Notebook: a nanobody against the DUF2087 domain-containing protein from Frigidibacter

Target sequence: MLDKTITNALLALRAQIIRENLDGLEHVNALLIQRGIDPAAQHVRRKIPVDSCKQREVKMIVLEALRGGAKRPAEIGAHFIACKPEVAPDRAMLRVYRAIYKMRDGGAVVKDGGAWRLAQ

Starting nanobody sequence: QVQLVESGGGSVQAGGSLRLSCAASGNISSINYVGWFRQAPGKEREGVAALNTRNRKPYYADSVKGRFTVSLDNAKNTVYLQMNSLKPEDTALYYCAATDIKGIDDPPEVHIYQYWGQGTQVTVSA

Here is the predicted structure of the unmutated complex.
């Protein structure tokens, strides 16, 4: 009873560490191994890693790219491709331009010469 | 779903003229820009001209200003590219393209277009 409760807590903690990209995974794995549980055999359902931008909407990827200041569309496109490497470059740039112009119409970004920046 | 069909390509001597046509069909009411692009062998596709379909404002690459004219016939849903004073360097496969993006700063930008035709060959001999 108590042993199963501790094991379940360790598995839940491990899943949270993985999901949120926290420190301590090797320590939790070691504790599971000591209890006779193989961490590699555990089927942790990975919906989406917290720090992974693979699932992020194009709008959020553009906002993130612009946090450091104004960026040219090619620079924003490079950020998008780093997040979604399976997308062909031409399609990536189309998605980026579509998002930029939509966000401009909504007031989130403004043009700054040949670059784009956050409106505030 | 927008379909684009180019026509009017062919061979002509330097100094000659051609008129390309781009017939559009499908859900064309959403289209805000039509552009003309070209690709010579071994080169990347480049913008030649574009037209805002709402206010008919044209845009041209510097290399074709004064020689090429873009226009729209709403009754036929057709955009034209009139090419005058043709040069051998104008030899390329010419594409028509369309986009529903609004308020574009540089409309001959290839990356903003989502619908493309199959292309029509233009060959200008010396």
């Amino acid at each position: 009873m108590l042993d199963k409760t501790i094991t379940n807590a360790l598995l839940a903690l491990r899943a949270q560490i993985i999901r949120e990209n926290l420190d301590g995974l090797e320590h939790v794995n070691a504790l599971l191994i000591q209890r006779g549980i193989d961490p590699a055999a555990q089927h942790v359902r990975r919906k989406i890693p917290v720090d992974s931008c693979k699932q992020r909407e194009v709008k959020m990827i553009v906002l993130e790219a612009l946090r450091g200041g104004a960026k040219r569309p090619a620079e924003i496109g490079a950020h998008f491709i780093a997040c979604k490497p399976e997308v062909a470059p031409d399609r990536a740039m189309l998605r980026v331009y579509r998002a930029i112009y939509k966000m401009r119409d909504g007031g989130a970004v403004v043009k700054d010469g040949g670059a784009w920046r956050l409106a505030q | 779903q927008v379909q684009l069909v180019e026509s009017g390509g062919g061979s002509v001597q330097a100094g000659g003229s051609l008129r390309l046509s781009c017939a559009a069909s499908g859900n064309i009411s959403s289209i805000n820009y039509v552009g003309w692009f070209r690709q010579a062998p071994g080169k990347e596709r480049e913008g030649v001209a574009a037209l805002n379909t709402r206010n008919r404002k044209p845009y041209y690459a510097d290399s074709v200003k004064g020689r090429f004219t873009v226009s729209l016939d709403n009754a036929k849903n057709t955009v034209y590219l009139q090419m005058n004073s043709l040069k051998p360097e104008d030899t390329a496969l010419y594409y028509c393209a369309a986009t529903d993006i609004k308020g574009i700063d540089d409309p001959p930008e290839v990356h903003i277009y989502q619908y493309w035709g199959q292309g029509t060959q233009v060959t200008v001999s010396a």

Every structure described here, and every gain, loss or draw in binding, is a computational estimate, not a measurement. Residues are counted sequentially along each chain.

1. With I101D, the overall complex is predicted to be far more loosely bound. I101 sits in the binder's CDR3 loop, where it packs against R98 and Y101 on a target helix. In the variant, D101 has no reliably predicted position, so no replacement contacts can be read. A likely reason is that a small charged side chain cannot supply the nonpolar surface that isoleucine lays against the tyrosine. The starting design remains the current lead.

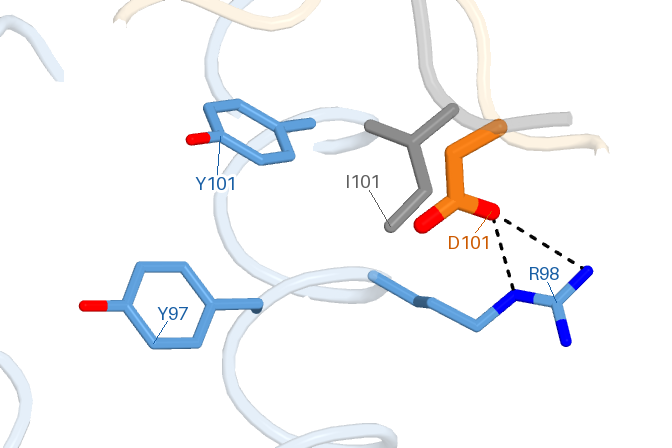
Close-up of I101D with target residues Y97, R98 and Y101; the old side chain is gray, the new one orange and the target blue. Each close-up shows one of several predicted models, with close polar atoms joined by dashes; only those that persist from model to model count as bonds in the text.

2. The complex between the target and the D100K, D105E variant is predicted to bind less tightly than the current lead. Both positions are in CDR3. D100 forms a salt bridge with the target's R98, and K100 makes no lasting contact in its place. D105 pairs with the target's K111, while its backbone hydrogen-bonds to Y101. E105 keeps the backbone bond but moves its salt bridge to R104 and packs on K111 and W116. Binder Q114 also loses its hydrogen bond to R98. Placing a positive lysine where an acid had faced R98 probably hurts, though the pair does not show how much each substitution contributes. The lead is unchanged.

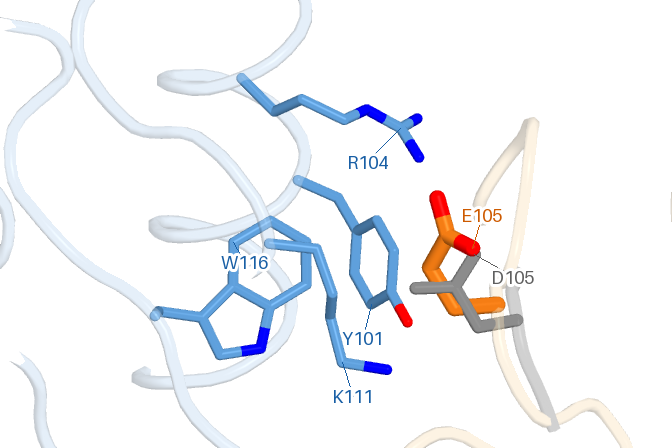
Close-up of D105E with target residues Y101, R104, K111 and W116.

3. The I112M, Y113W variant shows much poorer predicted binding. These neighbors lie near the end of CDR3. In the current lead, I112 packs on the target's Y97, and Y113 makes only slight contact with L94. Neither new side chain is placed with confidence, so the contacts do not explain the drop. The larger tryptophan may crowd the loop, but the two substitutions cannot be told apart here. The lead stays as it was.

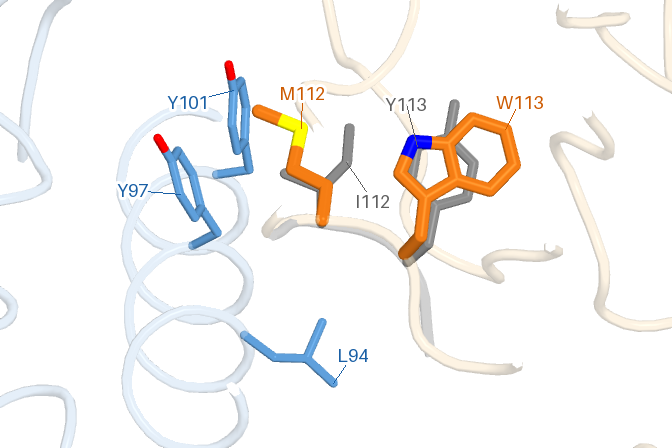
Close-up of I112M and Y113W with target residues L94, Y97 and Y101.

4. With P108L, Q114E, the overall complex is predicted to be more tightly bound. Both residues are in CDR3, but only one meets the target. Position 108 has no lasting target contact as proline or as leucine. Q114 packs on L94 and hydrogen-bonds to R98; E114 keeps the packing and forms a salt bridge with R98 instead. Binder H111 also begins to pack on the target's D90. The negative charge facing R98 is a reasonable explanation, although P108L came along with it and its share is unknown. This variant becomes the current lead, with L108 and E114 carried forward.

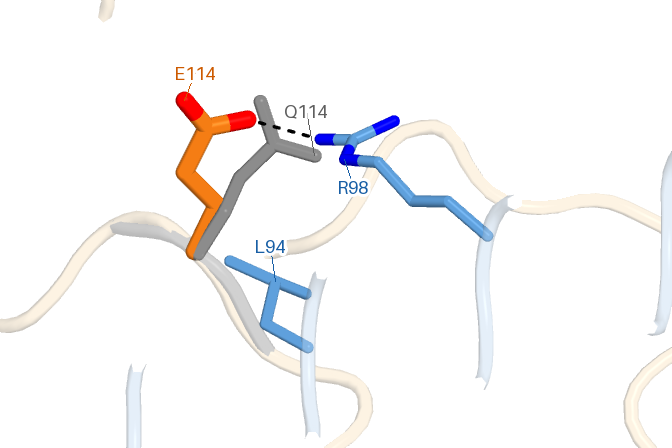
Close-up of Q114E with target residues L94 and R98, the old binder laid onto the new pose.

5. The complex between the target and the I101G, D105E variant is predicted to bind far less tightly than the current lead. I101 covers R98 and Y101, while D105 holds K111 through charge and packing and Y101 through its backbone. Neither G101 nor E105 has a dependable predicted position. Glycine has no side chain with which to cover the tyrosine, which may account for much of the loss, but D105E could share the blame. Neither substitution is kept.

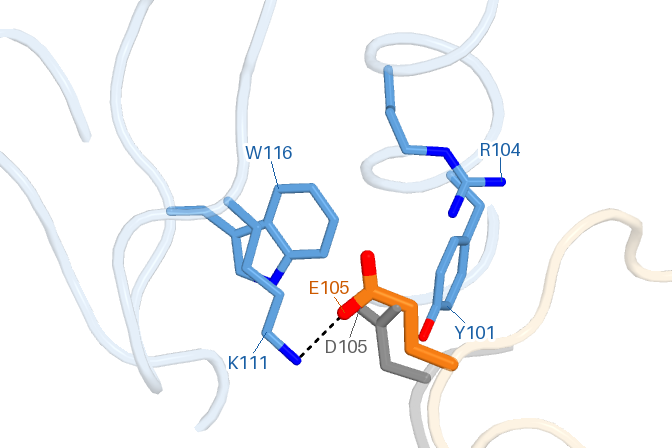
Close-up of D105E with target residues Y101, R104, K111 and W116.

6. The I104F, L108E variant shows much poorer predicted binding. I104, also in CDR3, only grazes the target's Y101 in the current lead. F104 reaches further and packs on both Y97 and Y101. Position 108 still meets nothing on the target. Meanwhile, the backbone hydrogen bond from binder D105 to Y101 disappears. Perhaps the bulky phenylalanine gains its own contacts at the expense of its neighbor's, though L108E is not excluded as a cause. The lead does not change.

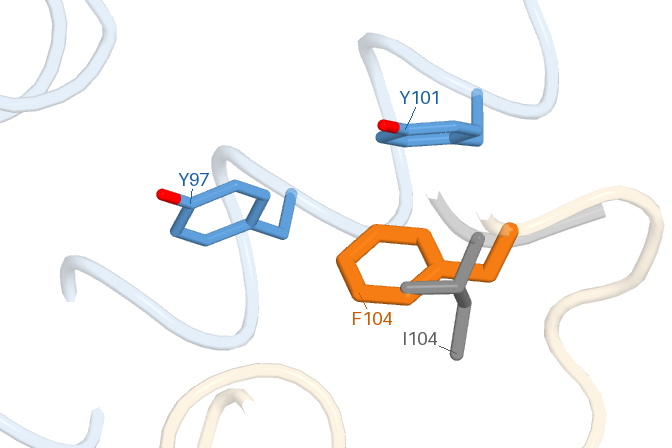
Close-up of I104F with target residues Y97 and Y101.

7. With I104V, E114Q, the overall complex is predicted to be about as tightly bound as before. V104 packs on the target's Y101, which I104 hardly met, and binder D105 now packs there too. At position 114, glutamine keeps its hold on L94 but has a hydrogen bond to R98 where glutamate had a salt bridge. The packing of H111 on D90 is lost. A modest gain at 104 may be offsetting the weaker, uncharged link to R98, but the pair cannot confirm it. With no predicted advantage, the variant is set aside and I104 and E114 stay.

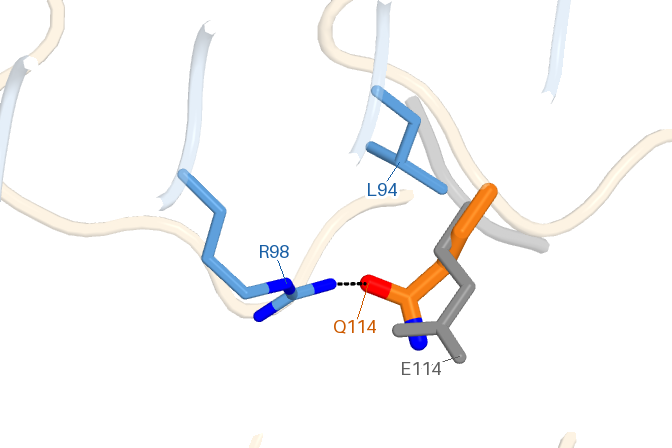
Close-up of E114Q with target residues L94 and R98.

8. The complex between the target and the K102F variant is predicted to bind less tightly than the current lead. K102 is a CDR3 residue whose backbone hydrogen-bonds to the target's R104. F102 keeps that bond, and its ring packs on the target's own D105. Elsewhere, the binder's D105 loses its backbone bond to Y101, and H111 loses its packing on D90. A nonpolar ring probably gains little from lying against a charged aspartate, too little to cover those losses. Lysine stays at 102.

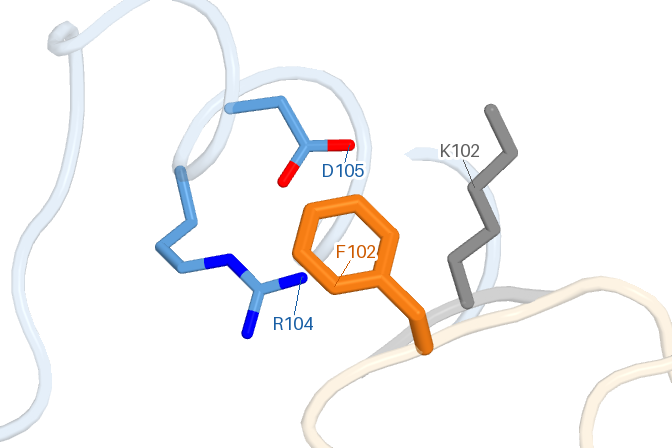
Close-up of K102F with target residues R104 and D105.

9. The D100Q, G103Q variant shows much poorer predicted binding. D100 provides the salt bridge with R98, and Q100 makes no lasting contact. G103 meets R104 through a backbone hydrogen bond, which survives the change to glutamine. The whole binder also settles into a shifted pose. Uncharged glutamine cannot replace the aspartate's ionic pairing with R98, a plausible part of the loss, while the effect of the added side chain at 103 remains unseparated. Both original residues are retained.

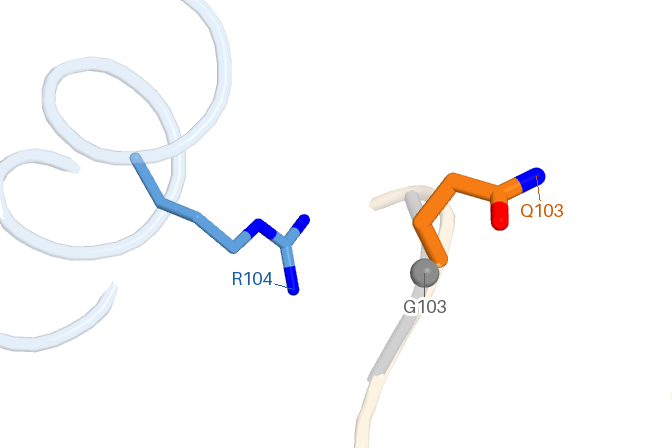
Close-up of G103Q with target residue R104.

10. With D100R, D105S, the overall complex is predicted to be far more loosely bound. R100 now lies near the target's R98, positive beside positive, where D100 had formed a salt bridge. S105 retains the backbone bond to Y101 and some packing on K111, but its salt bridge with K111 is gone. H111 no longer packs on D90. The likely reason is charge: two acids that faced basic target residues have been removed together, so their separate costs are not known. The lead is untouched.

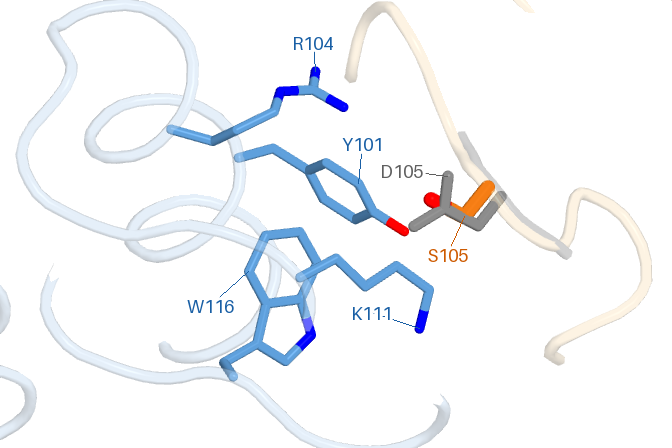
Close-up of D105S with target residues Y101, R104, K111 and W116.

11. The complex between the target and the Y113E, E114D variant is predicted to bind far less tightly than the current lead. At the end of CDR3, E113 meets L94 as slightly as Y113 did. D114 keeps the salt bridge with R98 and packs on that arginine, but it no longer packs on L94. Aspartate is shorter than glutamate, which may explain the lost contact with L94. Whether that or the new charge at 113 matters more cannot be settled from this pair. E114 and Y113 remain.

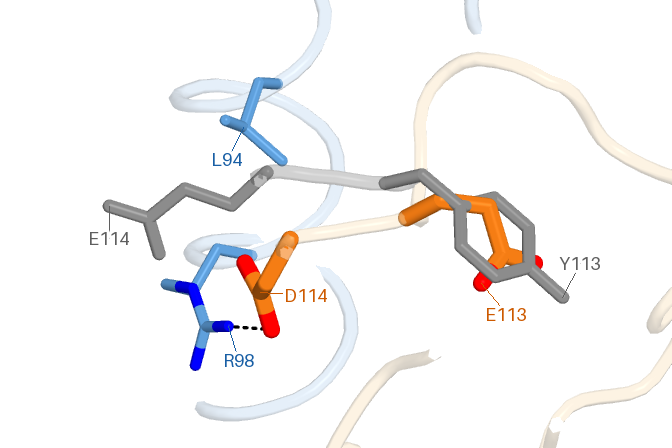
Close-up of Y113E and E114D with target residues L94 and R98.

12. The K102Y variant shows poorer predicted binding. As with lysine, the backbone at position 102 hydrogen-bonds to the target's R104, and the tyrosine side chain adds no listed contact. The binder does shift as a whole, however. The contacts alone do not account for the decline; the bulk of an aromatic ring at this position is one possible cause. K102 is kept.

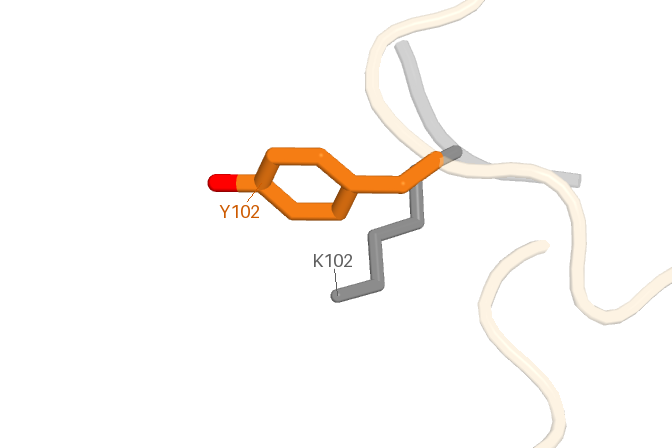
Close-up of K102Y, with no target residue close enough to be drawn.

13. With I104P, the overall complex is predicted to be more tightly bound. I104 had only grazed the target's Y101, whereas P104 packs on it. Next door, binder D105 adds packing on Y101 and a hydrogen bond to it through its side chain, beyond the backbone bond it already had. The packing of H111 on D90 is lost. Proline is compact and nonpolar, so it may suit the tyrosine without the bulk of phenylalanine. As the only substitution here, I104P accounts for the predicted gain by itself. It becomes part of the current lead.

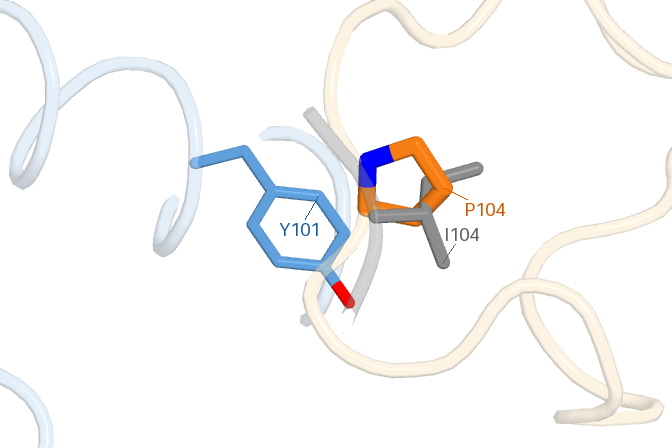
Close-up of I104P with target residue Y101.

14. The complex between the target and the R54G, P107A variant is predicted to bind about as tightly as the current lead. R54 is in CDR2 and P107 is in CDR3, and neither has a lasting target contact before or after the change. One difference appears elsewhere: E114 gains a salt bridge with the target's R91. Since neither altered side chain reaches the target, there was probably little for either to lose. The extra salt bridge brings no clear predicted benefit, and the lead keeps R54 and P107.

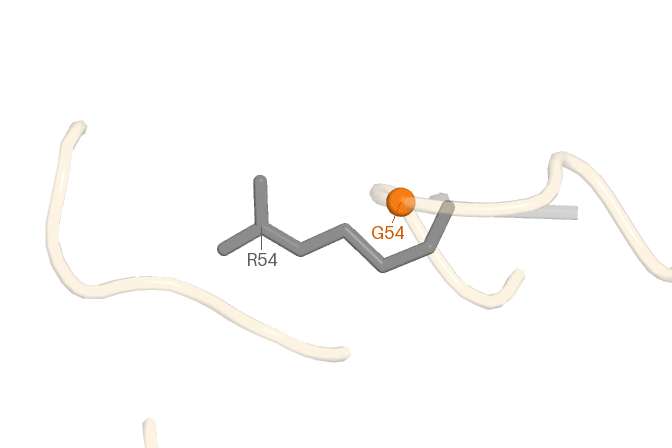
Close-up of R54G, with no target residue close enough to be drawn.

15. The I101D, D106Q variant shows much poorer predicted binding. I101 still packs on R98 and Y101 in the current lead, while D106 makes only marginal contact with Y101. Neither D101 nor Q106 can be placed with confidence. The loss of nonpolar surface at 101 is the likelier cause, since I101D alone, tried on the starting design, was also predicted to be far worse. Any effect of D106Q is hidden behind it. I101 stays.

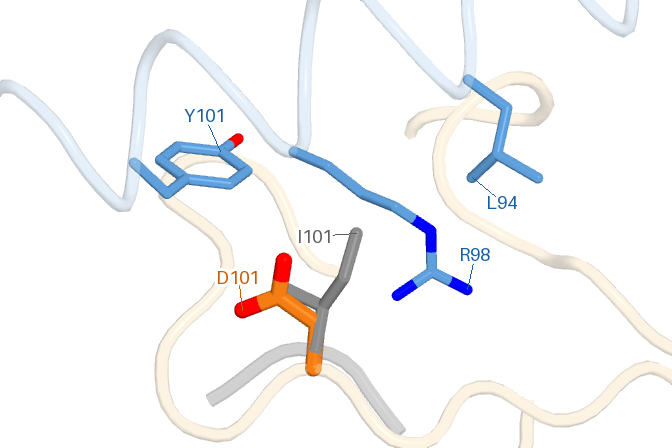
Close-up of I101D with target residues L94, R98 and Y101, the variant laid onto the earlier design's pose.

16. With G103V, E109Y, the overall complex is predicted to be far more loosely bound. V103 keeps the backbone hydrogen bond to R104. Y109 packs on the target's Y97 as E109 did and adds a hydrogen bond to it. Binder D105 gains a salt bridge with R104, but its side-chain hydrogen bond to Y101 is lost, as is the packing of P104 on Y101. Valine's added bulk beside P104 may disturb this stretch, although E109Y could also contribute. Both substitutions are dropped.

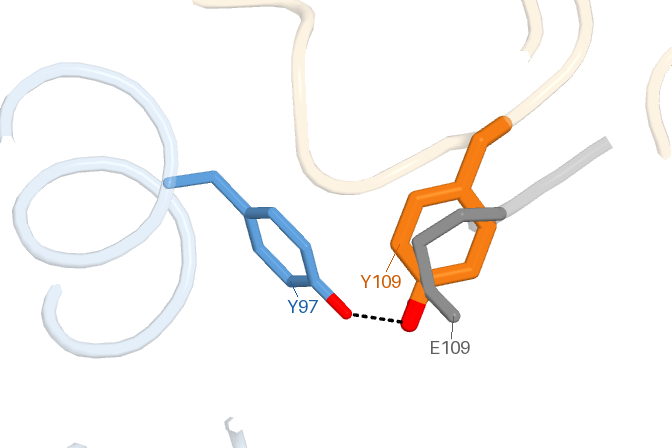
Close-up of E109Y with target residue Y97.

17. The complex between the target and the I112L variant is predicted to bind less tightly than the current lead. I112 packs on Y97; L112 packs on both Y97 and Y101, and I101 reaches Y97 as well. Against these gains, binder D105 loses its side-chain hydrogen bond to Y101 and its packing on K111. Leucine is as nonpolar as isoleucine but differently shaped, which may be enough to disturb the neighboring contacts. I112 stays.

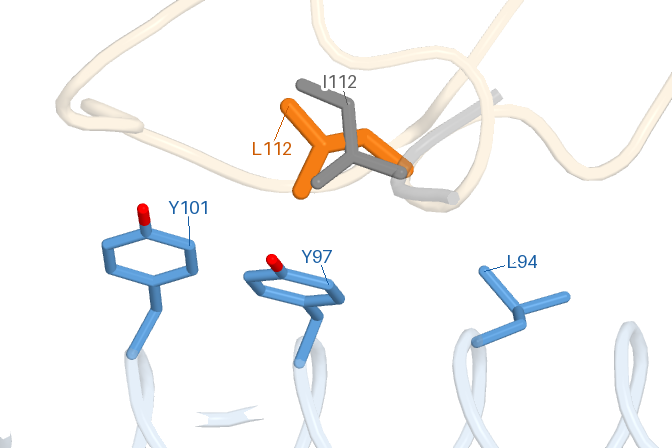
Close-up of I112L with target residues L94, Y97 and Y101.

The overall best is therefore the I104P variant, which also carries P108L and Q114E. It is predicted to bind far better than the starting design, though its modelled interface is only moderately certain.

Final nanobody sequence: QVQLVESGGGSVQAGGSLRLSCAASGNISSINYVGWFRQAPGKEREGVAALNTRNRKPYYADSVKGRFTVSLDNAKNTVYLQMNSLKPEDTALYYCAATDIKGPDDPLEVHIYEYWGQGTQVTVSA

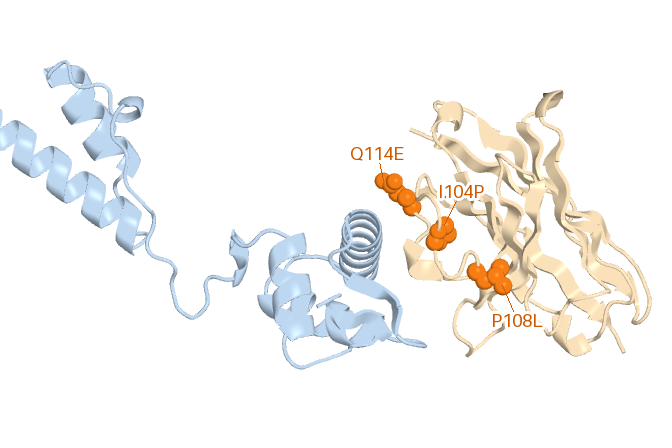
The whole final complex, with the target pale blue, the binder pale orange and the side chains that differ from the start shown as orange spheres.

What this target wants from a binder

The predictions favor a CDR3 that matches a target surface of two kinds: nonpolar and aromatic residues (M93, L94, Y97, Y101) set among basic ones (R98, R104, K111).

For the nonpolar part, isoleucine is favored at 101 and 112. I101D fails by itself, and I112L is a milder loss despite extra contacts. Position 104 seems to want something compact and nonpolar: proline is best, valine breaks even alongside another change, and phenylalanine falls well short in a pair.

For the basic part, acids are favored at 100 and 105, facing R98 and K111. Lysine, glutamine and arginine at 100, and glutamate and serine at 105, all appear in losing variants, but always with a second substitution, so the cost of each is uncertain. At 114, glutamate or glutamine can hold both L94 and R98; aspartate lost L94, again in a pair.

Glycine at 103 and lysine at 102 reach R104 through their backbones. Those bonds survive substitution, yet binding is still predicted to suffer: aromatic rings at 102 do so alone, and larger side chains at 103 do so in pairs. Keeping Y113 is also prudent, since both pairs that changed it lost heavily. E109 and H111 add packing on Y97, but E109 was changed only in a pair and H111 never was.

Avoid positive charge facing R98, polar or missing side chains at 101, and bulk at 102. New contacts are no guarantee either: several variants gained some and were still predicted to bind worse, often as binder D105 lost part of its hold on Y101 or K111.